# Tuning a nanobody against a ribbon-helix-helix protein

The target is a ribbon-helix-helix domain-containing protein from Candidatus Paracaedibacteraceae, possibly just one domain of it: MSGIVKKSVDLFGHQTSVSMEKEFWAALDIIAKKDKKSIRQIILDVDTKRLQEGSVYNLSGSLRVHILEYILSECGPDEKNWNSFEKKYDTIF

The starting nanobody is: QVQLVESGGGLVQPGGSLRLSCAASGFTVSQAVMYWVRQAPGKGPEWLSHMNRYTGTKKYTDSVKGRFTISRDNAKNTLYLQMNSLKPDDTAVYYCVALRVLLTITWYWGQGTQVTVSS

Computed backbone of the complex, before any changes:
């Protein structure tokens, strides 16, 4: 519990609580800066998408999945799936 | 079963344009990180572009930035690559790739479509 940070975010005129480990908040900040988006815009996009798809995860869980996917997507396809790939590590997270 | 089928490749002159399509089945393109990757003769595969499934953010490798555009049509379950200002160096087999993050990390590849840029 001590590493969990709760933040309130205004989404569509409603205050929504997001609780994530401090490391995930730090990762989200890095992602926001790299993509030139606000943290609020990313949270809004994730919330909109999870609701449209009927996700079983709450907003905090969906944000953790987004962060994981983002990191994996920046690595590119795994070299073992394509023996000749050289570009998957050009970008440090 | 998951399947990705690329189309739209062909022979084009330098400076020309092509639009590649990737029809997906077995999953929804909006539920995956979608990629275009190419492999030129005698070279390793090169990541070109991908599109984030949550935010729709598009990213490109420097060699194609400004010339290529990734997009998707969720209703048709299809990914696209619009390629403009084509150069001989763009000659390659182009692959549609999907990353799905579920219980495990799973990468799916299409069969590829040939693009040849030559006078």
């Amino acid at each position: 519990m001590s590493g969990i940070v709760k933040k309130s975010v205004d989404l569509f005129g409603h205050q929504t609580s997001v609780s994530m480990e401090k490391e995930f908040w730090a990762a989200l900040d890095i992602i926001a800066k790299k993509d030139k988006k606000s943290i609020r815009q990313i949270i809004l996009d994730v919330d909109t998408k999870r609701l449209q798809e009927g996700s079983v995860y709450n907003l905090s869980g969906s944000l953790r999945v987004h962060i994981l996917e983002y990191i994996l997507s920046e690595c590119g396809p795994d070299e073992k799936n394509w023996n000749s790939f050289e570009k998957k590590y050009d970008t440090i997270f | 079963q998951v399947q990705l089928v690329e189309s739209g490749g062909g022979l084009v002159q330098p400076g020309g344009s092509l639009r590649l399509s990737c029809a997906a089945s077995g999953f929804t393109v909006s539920q995956a990180v979608m990629y275009w990757v190419r492999q030129a003769p005698g070279k390793g595969p090169e990541w070109l572009s991908h599109m984030n499934r949550y935010t729709g953010t598009k990213k490109y490798t420097d060699s194609v930035k400004g010339r290529f555009t990734i997009s998707r049509d969720n209703a048709k379950n299809t990914l696209y690559l619009q390629m403009n200002s084509l150069k001989p160096d763009d000659t390659a087999v182009y692959y549609c790739v999907a990353l799905r993050v579920l219980l495990t990390i799973t990468w799916y590849w299409g069969q590829g479509t040939q693009v040849t840029v030559s006078s």

The site is mostly helical. It runs from the target's Asp35 and Lys37, across a partly hydrophobic patch formed by Val46, Lys49, Val65 and His66, past Glu53 and Glu69, to Leu72, Ser73 and the loop at Gly76 and Pro77. All structures and binding effects here are predicted by computer, not measured in a laboratory.

Numbering is sequential along each chain, with no antibody scheme. Every replacement is in the nanobody, and each trial builds on and is compared with the best design so far, called the reference.

## CDR2 and the target's helices

Trial 1 changes valine 33 to glutamate, asparagine 52 to leucine and threonine 55 to valine. Val33 grazes the target's Glu69 and Ser73, Asn52 grazes its His66 and Tyr70, and Thr55 rests on its Asp45. The variant ranks worse, with no reliable pose. A new acid near the target's Glu69 may be repelled, though any of the three could be responsible.

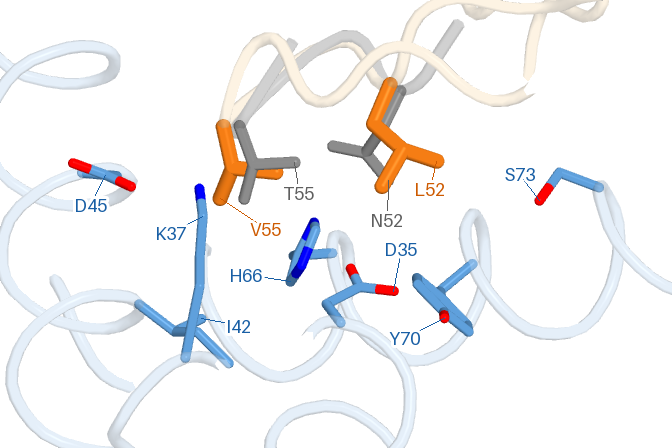
Threonine 55 to valine and asparagine 52 to leucine near target Asp45, His66 and Tyr70, with old side chains gray, new ones orange and target residues blue. Only one of the repeated predictions is pictured each time, with dashes for its possible hydrogen bonds; the text counts only contacts that most of the models share.

Trial 2 takes arginine 53 to glutamine and threonine 57 to lysine. Arg53 forms salt bridges with the target's Glu53 and Glu69, while Thr57 brushes its Asp35 and Lys37. This comes out far behind in the prediction, and the model cannot place it with confidence. Glutamine lacks the charge for those bridges, and the added lysine may repel the target's Lys37.

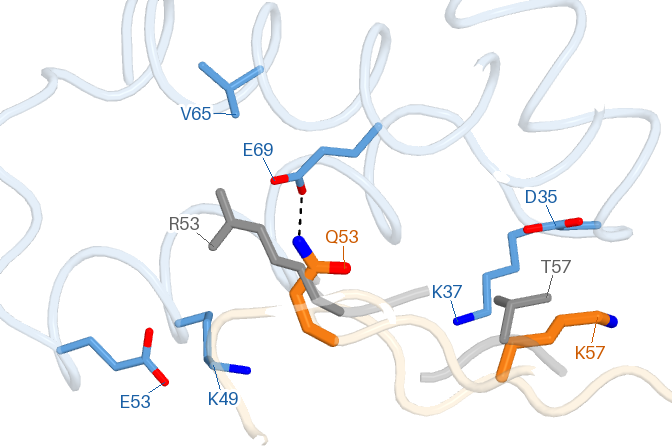
Arginine 53 to glutamine and threonine 57 to lysine, with target Lys37, Glu53 and Glu69.

In trial 3, threonine 55 goes to lysine and leucine 99, in CDR3, to tyrosine. The old residues lie against the target's Asp45 and Leu72, respectively. The result is a much poorer predicted binder with an uncertain pose. Lysine beside an aspartate looks attractive on paper, but either larger side chain might crowd the interface.

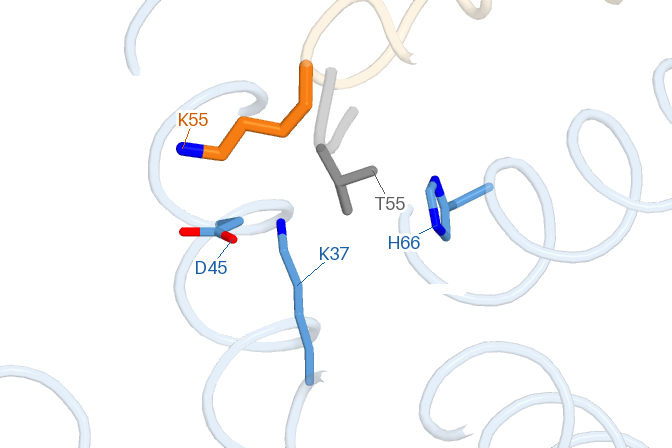
Threonine 55 to lysine, with target Lys37, Asp45 and His66.

Trial 4 changes asparagine 52 to aspartate and tyrosine 54 to phenylalanine. Asn52 only skims the target's His66 and Tyr70, whereas Tyr54 sits on its Val46, Lys49, Val65 and His66. The pair ranks better and becomes the reference. Both new residues keep the old contacts, although the nanobody's Arg53 and Lys59 lose some packing. The patch may prefer a ring without a hydroxyl, or aspartate may help, but the contacts do not explain the gain.

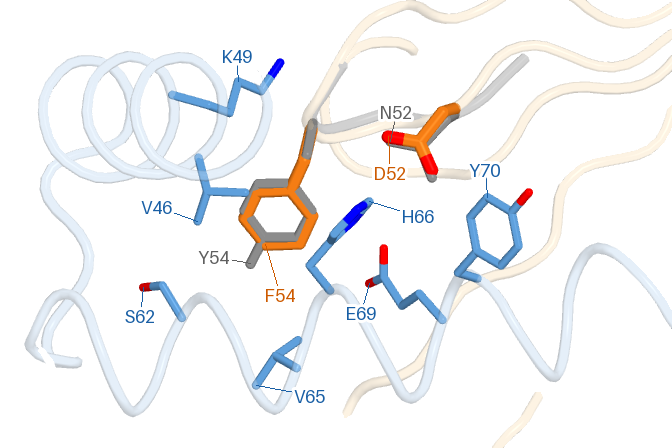
Tyrosine 54 to phenylalanine and asparagine 52 to aspartate, with target Val46, Lys49, His66 and Tyr70.

Trial 5 changes phenylalanine 54, on that same patch, to leucine, and leucine 103, which has no lasting target contact, to glycine. It comes out ahead in the prediction, and both replacements carry forward. Leu54 keeps the target's Val46, Lys49 and His66 but trades Val65 for Asp45. The nanobody's Val33 and Arg53 gain packing on target Glu69, and Thr55 takes over Thr57's hydrogen bond to target Lys37. A nonaromatic hydrophobe seems acceptable here, though the benefit could come from Gly103, which still makes no steady contact.

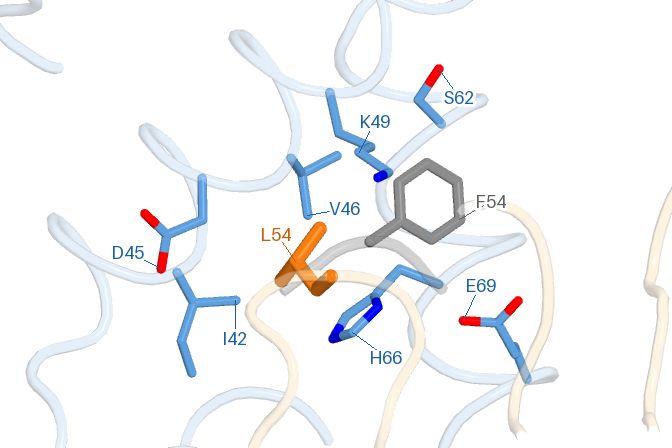
Phenylalanine 54 to leucine, with target Asp45, Val46, Lys49 and His66.

## Around the target's Pro77 loop

Trial 6 changes valine 97 to phenylalanine and valine 101 to alanine. These CDR3 valines pack against the target's Pro77 and Glu69, respectively. The changes are expected to hurt badly, and the pose shifts. Phe97 reaches the target's Trp82 and Phe85, and Ala101 only brushes its Val65 and Glu69. The nanobody's Trp109 also leaves target Pro77 for Phe85. The new aromatic contacts apparently do not repay the loss of the original fit.

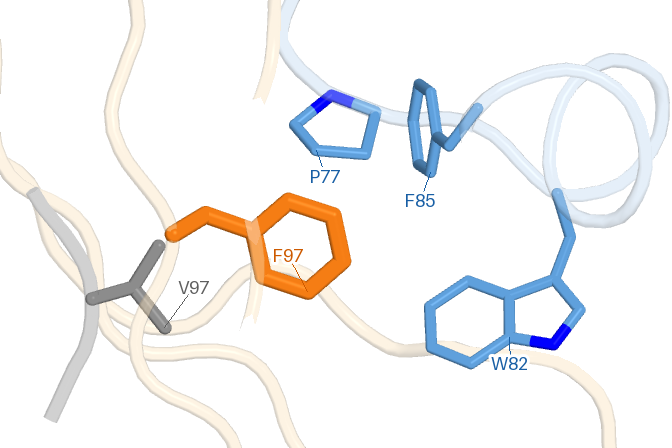
Valine 97 to phenylalanine, with target Pro77, Trp82 and Phe85.

Trial 7 takes tyrosine 35 to lysine and threonine 55 to asparagine. Tyr35 hydrogen-bonds to the backbone of the target's Ser73 and covers Ser73, Gly76 and Pro77. Thr55 bonds to the target's Lys37 and leans on Asp45. This variant ranks worse. Lys35 keeps the backbone bond without the packing, Asn55 bonds to target Asp45 instead of Lys37, and the nanobody's Val97 loses target Pro77. Leaving the proline less covered is a plausible cost.

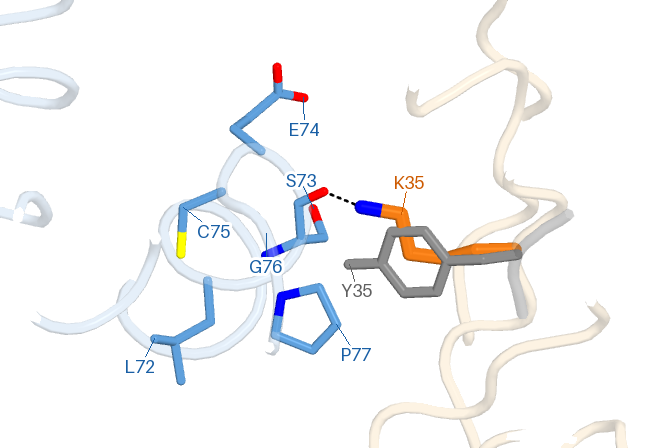
Tyrosine 35 to lysine, with target Ser73, Gly76 and Pro77.

Trial 8 changes tyrosine 35 to glycine, leucine 54 to phenylalanine and leucine 102 to glycine. Tyr35 covers the target's Ser73, Gly76 and Pro77, Leu54 touches its Asp45, Val46, Lys49 and His66, and Leu102 has no regular partner. This is a better predicted binder and becomes the reference.

Neither glycine holds a contact, but the nanobody's framework Trp47 now bonds to the target's Ser73 backbone and packs on Gly76 and Pro77. Phe54 recovers target Val65, while the nanobody's Arg53 and Val97 lose some packing and Thr55 loses its hydrogen bond. Glycine probably makes room for Trp47 to take over the tyrosine's job, as lysine did not. The three replacements share the credit.

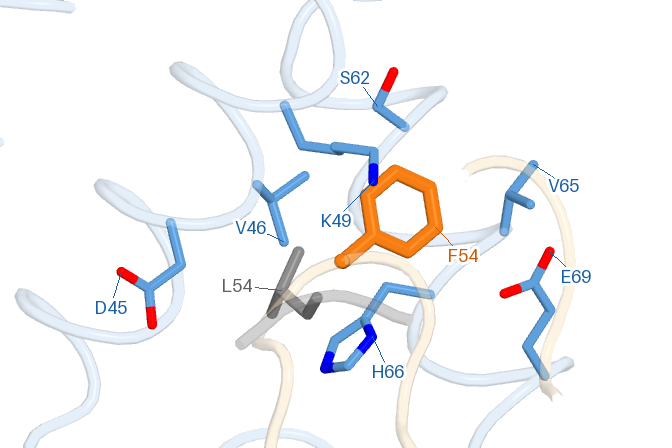
Leucine 54 to phenylalanine, with target Val46, Lys49, Val65 and His66.

## CDR2 and CDR3 across the site

Trial 9 changes arginine 53 to alanine and threonine 55 to serine. Arg53 bridges the target's Glu53 and Glu69, and Thr55 touches its Asp45. The design falls far behind in the prediction, with no dependable pose. As with glutamine, losing the positive charge between these acids is the likely problem.

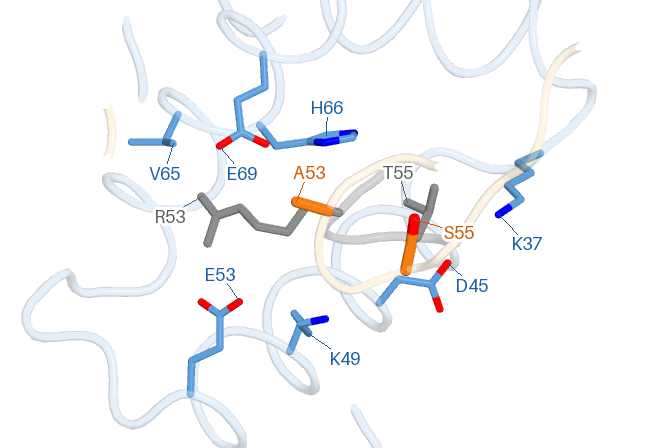
Arginine 53 to alanine and threonine 55 to serine, laid onto the reference pose near target Asp45, Glu53 and Glu69.

Trial 10 takes threonine 55 to isoleucine and tryptophan 107 to tyrosine. Thr55 meets the target's Asp45, and Trp107 spans its Ser73, Gly76 and Pro77. The variant ranks far worse. Yet Ile55 adds packing on the target's Ile42 and His66, and Tyr107 bonds to the backbone of its Leu72 and Gly76, while losing Ser73. The smaller ring may cover the loop less well, but the contacts alone do not explain so large a drop.

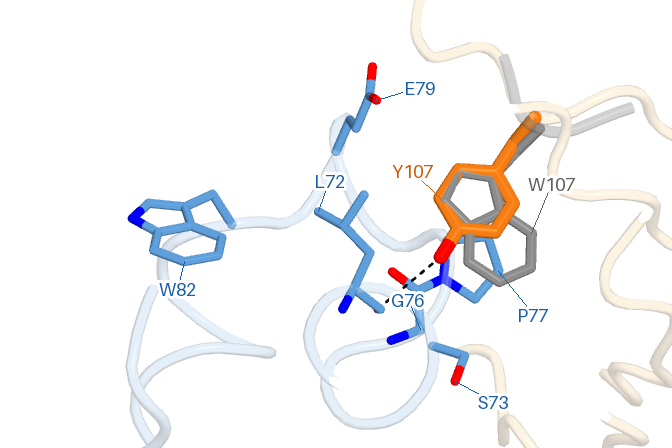
Tryptophan 107 to tyrosine, with target Leu72, Ser73, Gly76 and Pro77.

Trial 11 changes phenylalanine 54 to asparagine, threonine 55 to isoleucine and tryptophan 107 to asparagine. The old residues contact the target's Val46 patch, Asp45 and Pro77 loop, respectively. It is a far poorer predicted binder, and no convincing pose emerges. Small polar amides probably cannot replace the broad nonpolar surfaces of these rings.

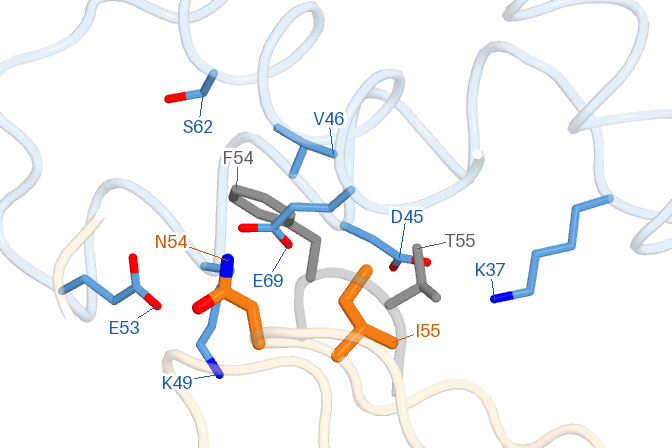
Phenylalanine 54 to asparagine and threonine 55 to isoleucine, laid onto the reference pose near target Asp45, Val46 and Lys49.

Trial 12 changes phenylalanine 54 to histidine, leucine 99 to glutamine and isoleucine 105 to valine. Phe54 occupies the target's Val46 patch, Leu99 and Ile105 both touch its Leu72, and Ile105 also reaches its Trp82. The combination is expected to hurt greatly, and its placement is uncertain. Each replacement is smaller or more polar, which likely weakens hydrophobic packing.

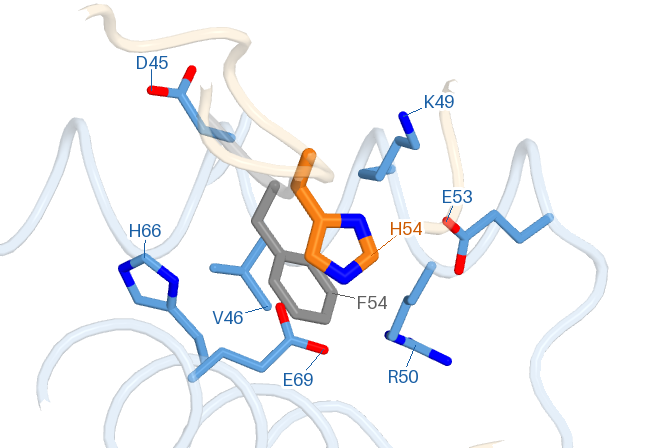
Phenylalanine 54 to histidine, laid onto the reference pose near target Val46, Lys49 and His66.

## CDR1 and the neighbouring contacts

In trial 13, glutamine 31 goes to histidine and tryptophan 107 to phenylalanine. Gln31 lies against the target's Glu53, and Trp107 against its Ser73, Gly76 and Pro77. This ranks much worse, without a trustworthy pose. Reduced ring area at 107 may matter again, though histidine could also fit poorly.

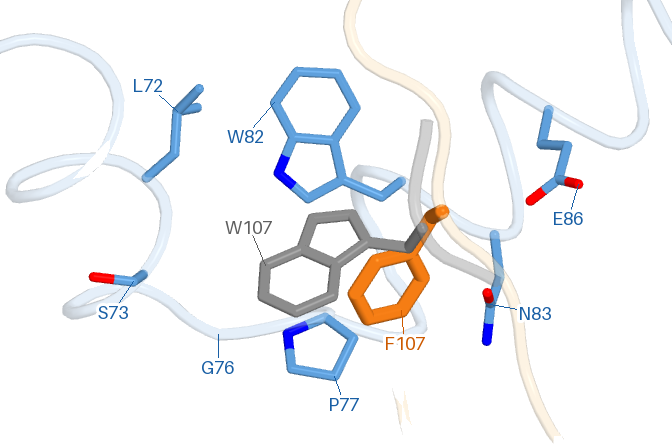
Tryptophan 107 to phenylalanine, laid onto the reference pose near target Ser73, Gly76 and Pro77.

Trial 14 changes serine 30 to tyrosine and threonine 55 to arginine. Ser30's backbone hydrogen-bonds to the target's Lys49, and Thr55 rests on its Asp45. The pair comes out far behind in the prediction. Arg55 does form a salt bridge with target Asp45, but Tyr30 loses the backbone bond and only grazes the target's Lys49 and Glu53. The nanobody's Phe54 also loses target Val65. The added bulk may disturb more than the new bridge repays.

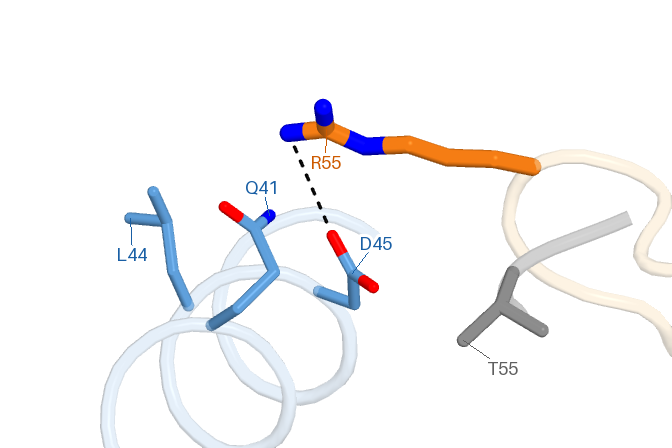
Threonine 55 to arginine, with the reference laid onto the new pose near target Gln41, Leu44 and Asp45.

Trial 15 takes glutamine 31 to asparagine and arginine 53 to aspartate. Both old residues contact the target's Glu53, and Arg53 also pairs with its Glu69. The variant ranks far worse and cannot be placed reliably. Reversing the charge between the glutamates probably turns attraction into repulsion.

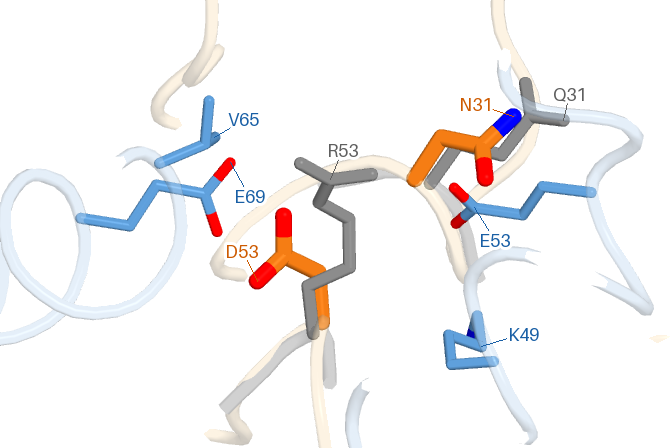
Arginine 53 to aspartate and glutamine 31 to asparagine, laid onto the reference pose near target Glu53 and Glu69.

Trial 16 returns aspartate 52 to asparagine and changes tryptophan 107 to phenylalanine. Asp52 skims the target's His66 and Tyr70, while Trp107 covers its Ser73, Gly76 and Pro77. The result is a much poorer predicted binder. Asn52 makes the same light contacts, and Phe107 keeps the target's Gly76 and Pro77 but loses Ser73. That suggests the larger ring matters, though the reversion may contribute.

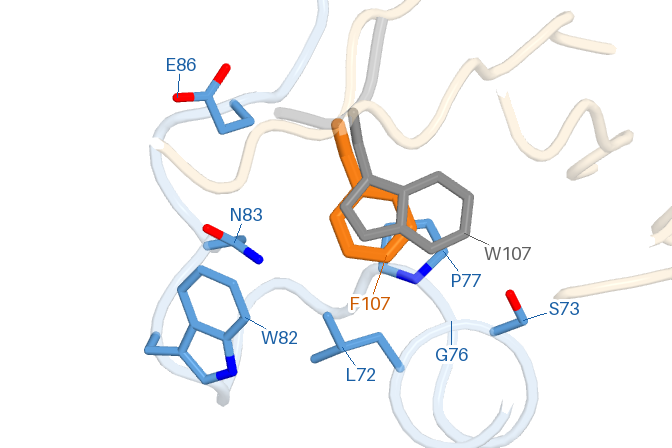
Tryptophan 107 to phenylalanine, with target Ser73, Gly76 and Pro77.

Trial 17 changes threonine 28 to serine, threonine 55 to glycine and tryptophan 107 to phenylalanine. Thr28 has no stable target contact, Thr55 touches the target's Asp45, and Trp107 lies over its Pro77 loop. These replacements are expected to hurt severely, and the pose is unresolved. Trimming side chains at both ends of the site is the likeliest cause.

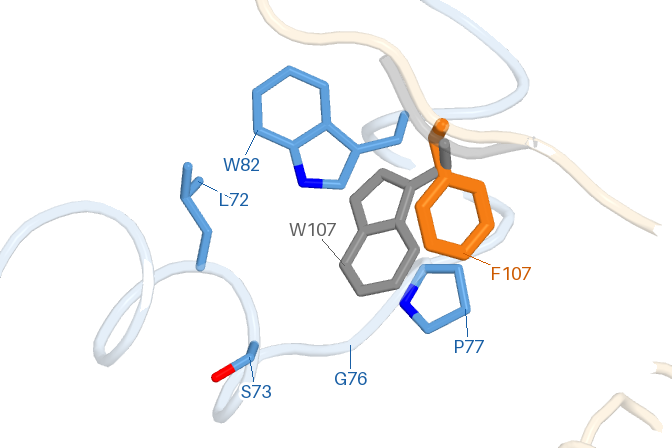
Tryptophan 107 to phenylalanine, laid onto the reference pose near target Ser73, Gly76 and Pro77.

## The interface as a whole

The best design comes from trial 8. It ranks far better than the start, with a confidently predicted interface, and carries tyrosine 35 to glycine, asparagine 52 to aspartate, tyrosine 54 to phenylalanine, and leucines 102 and 103 to glycine.

Its sequence is: QVQLVESGGGLVQPGGSLRLSCAASGFTVSQAVMGWVRQAPGKGPEWLSHMDRFTGTKKYTDSVKGRFTISRDNAKNTLYLQMNSLKPDDTAVYYCVALRVGGTITWYWGQGTQVTVSS

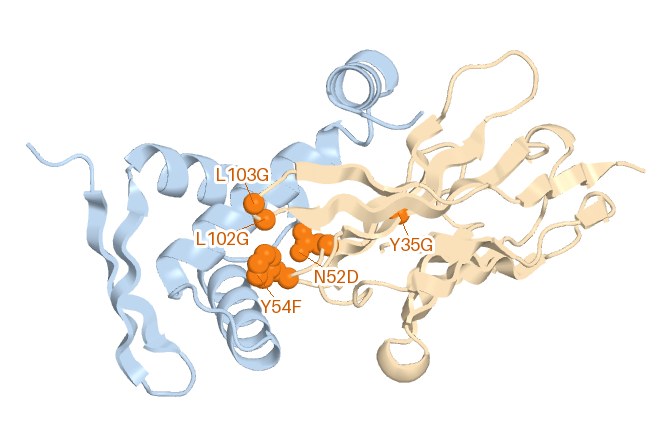
The final complex, with the target pale blue, the nanobody pale orange and side chains that differ from the start as orange spheres.

No replacement was tested alone, so these preferences are inferred from combinations. The predictions favor a positive Arg53 between the target's Glu53 and Glu69, and a hydrophobic residue at 54, phenylalanine or leucine, on its Val46 patch. Every variant replacing the nanobody's Thr55 or Trp107 ranks worse, so both look worth keeping. The nanobody's Lys59, never varied, pairs with the target's Asp35 and Glu74.

Over the target's Ser73, Gly76 and Pro77, the predictions favor broad aromatic cover from Trp107 and Trp47, with Gly35 apparently making room. Hydrophobic Leu99 and Ile105 suit the target's Leu72, and glycine is tolerated at the nanobody's noncontacting positions 102 and 103. The predictions disfavor neutral or acidic residues at 53, asparagine or histidine at 54, smaller side chains at 107, and extra bulk that gains a contact while disturbing the existing fit.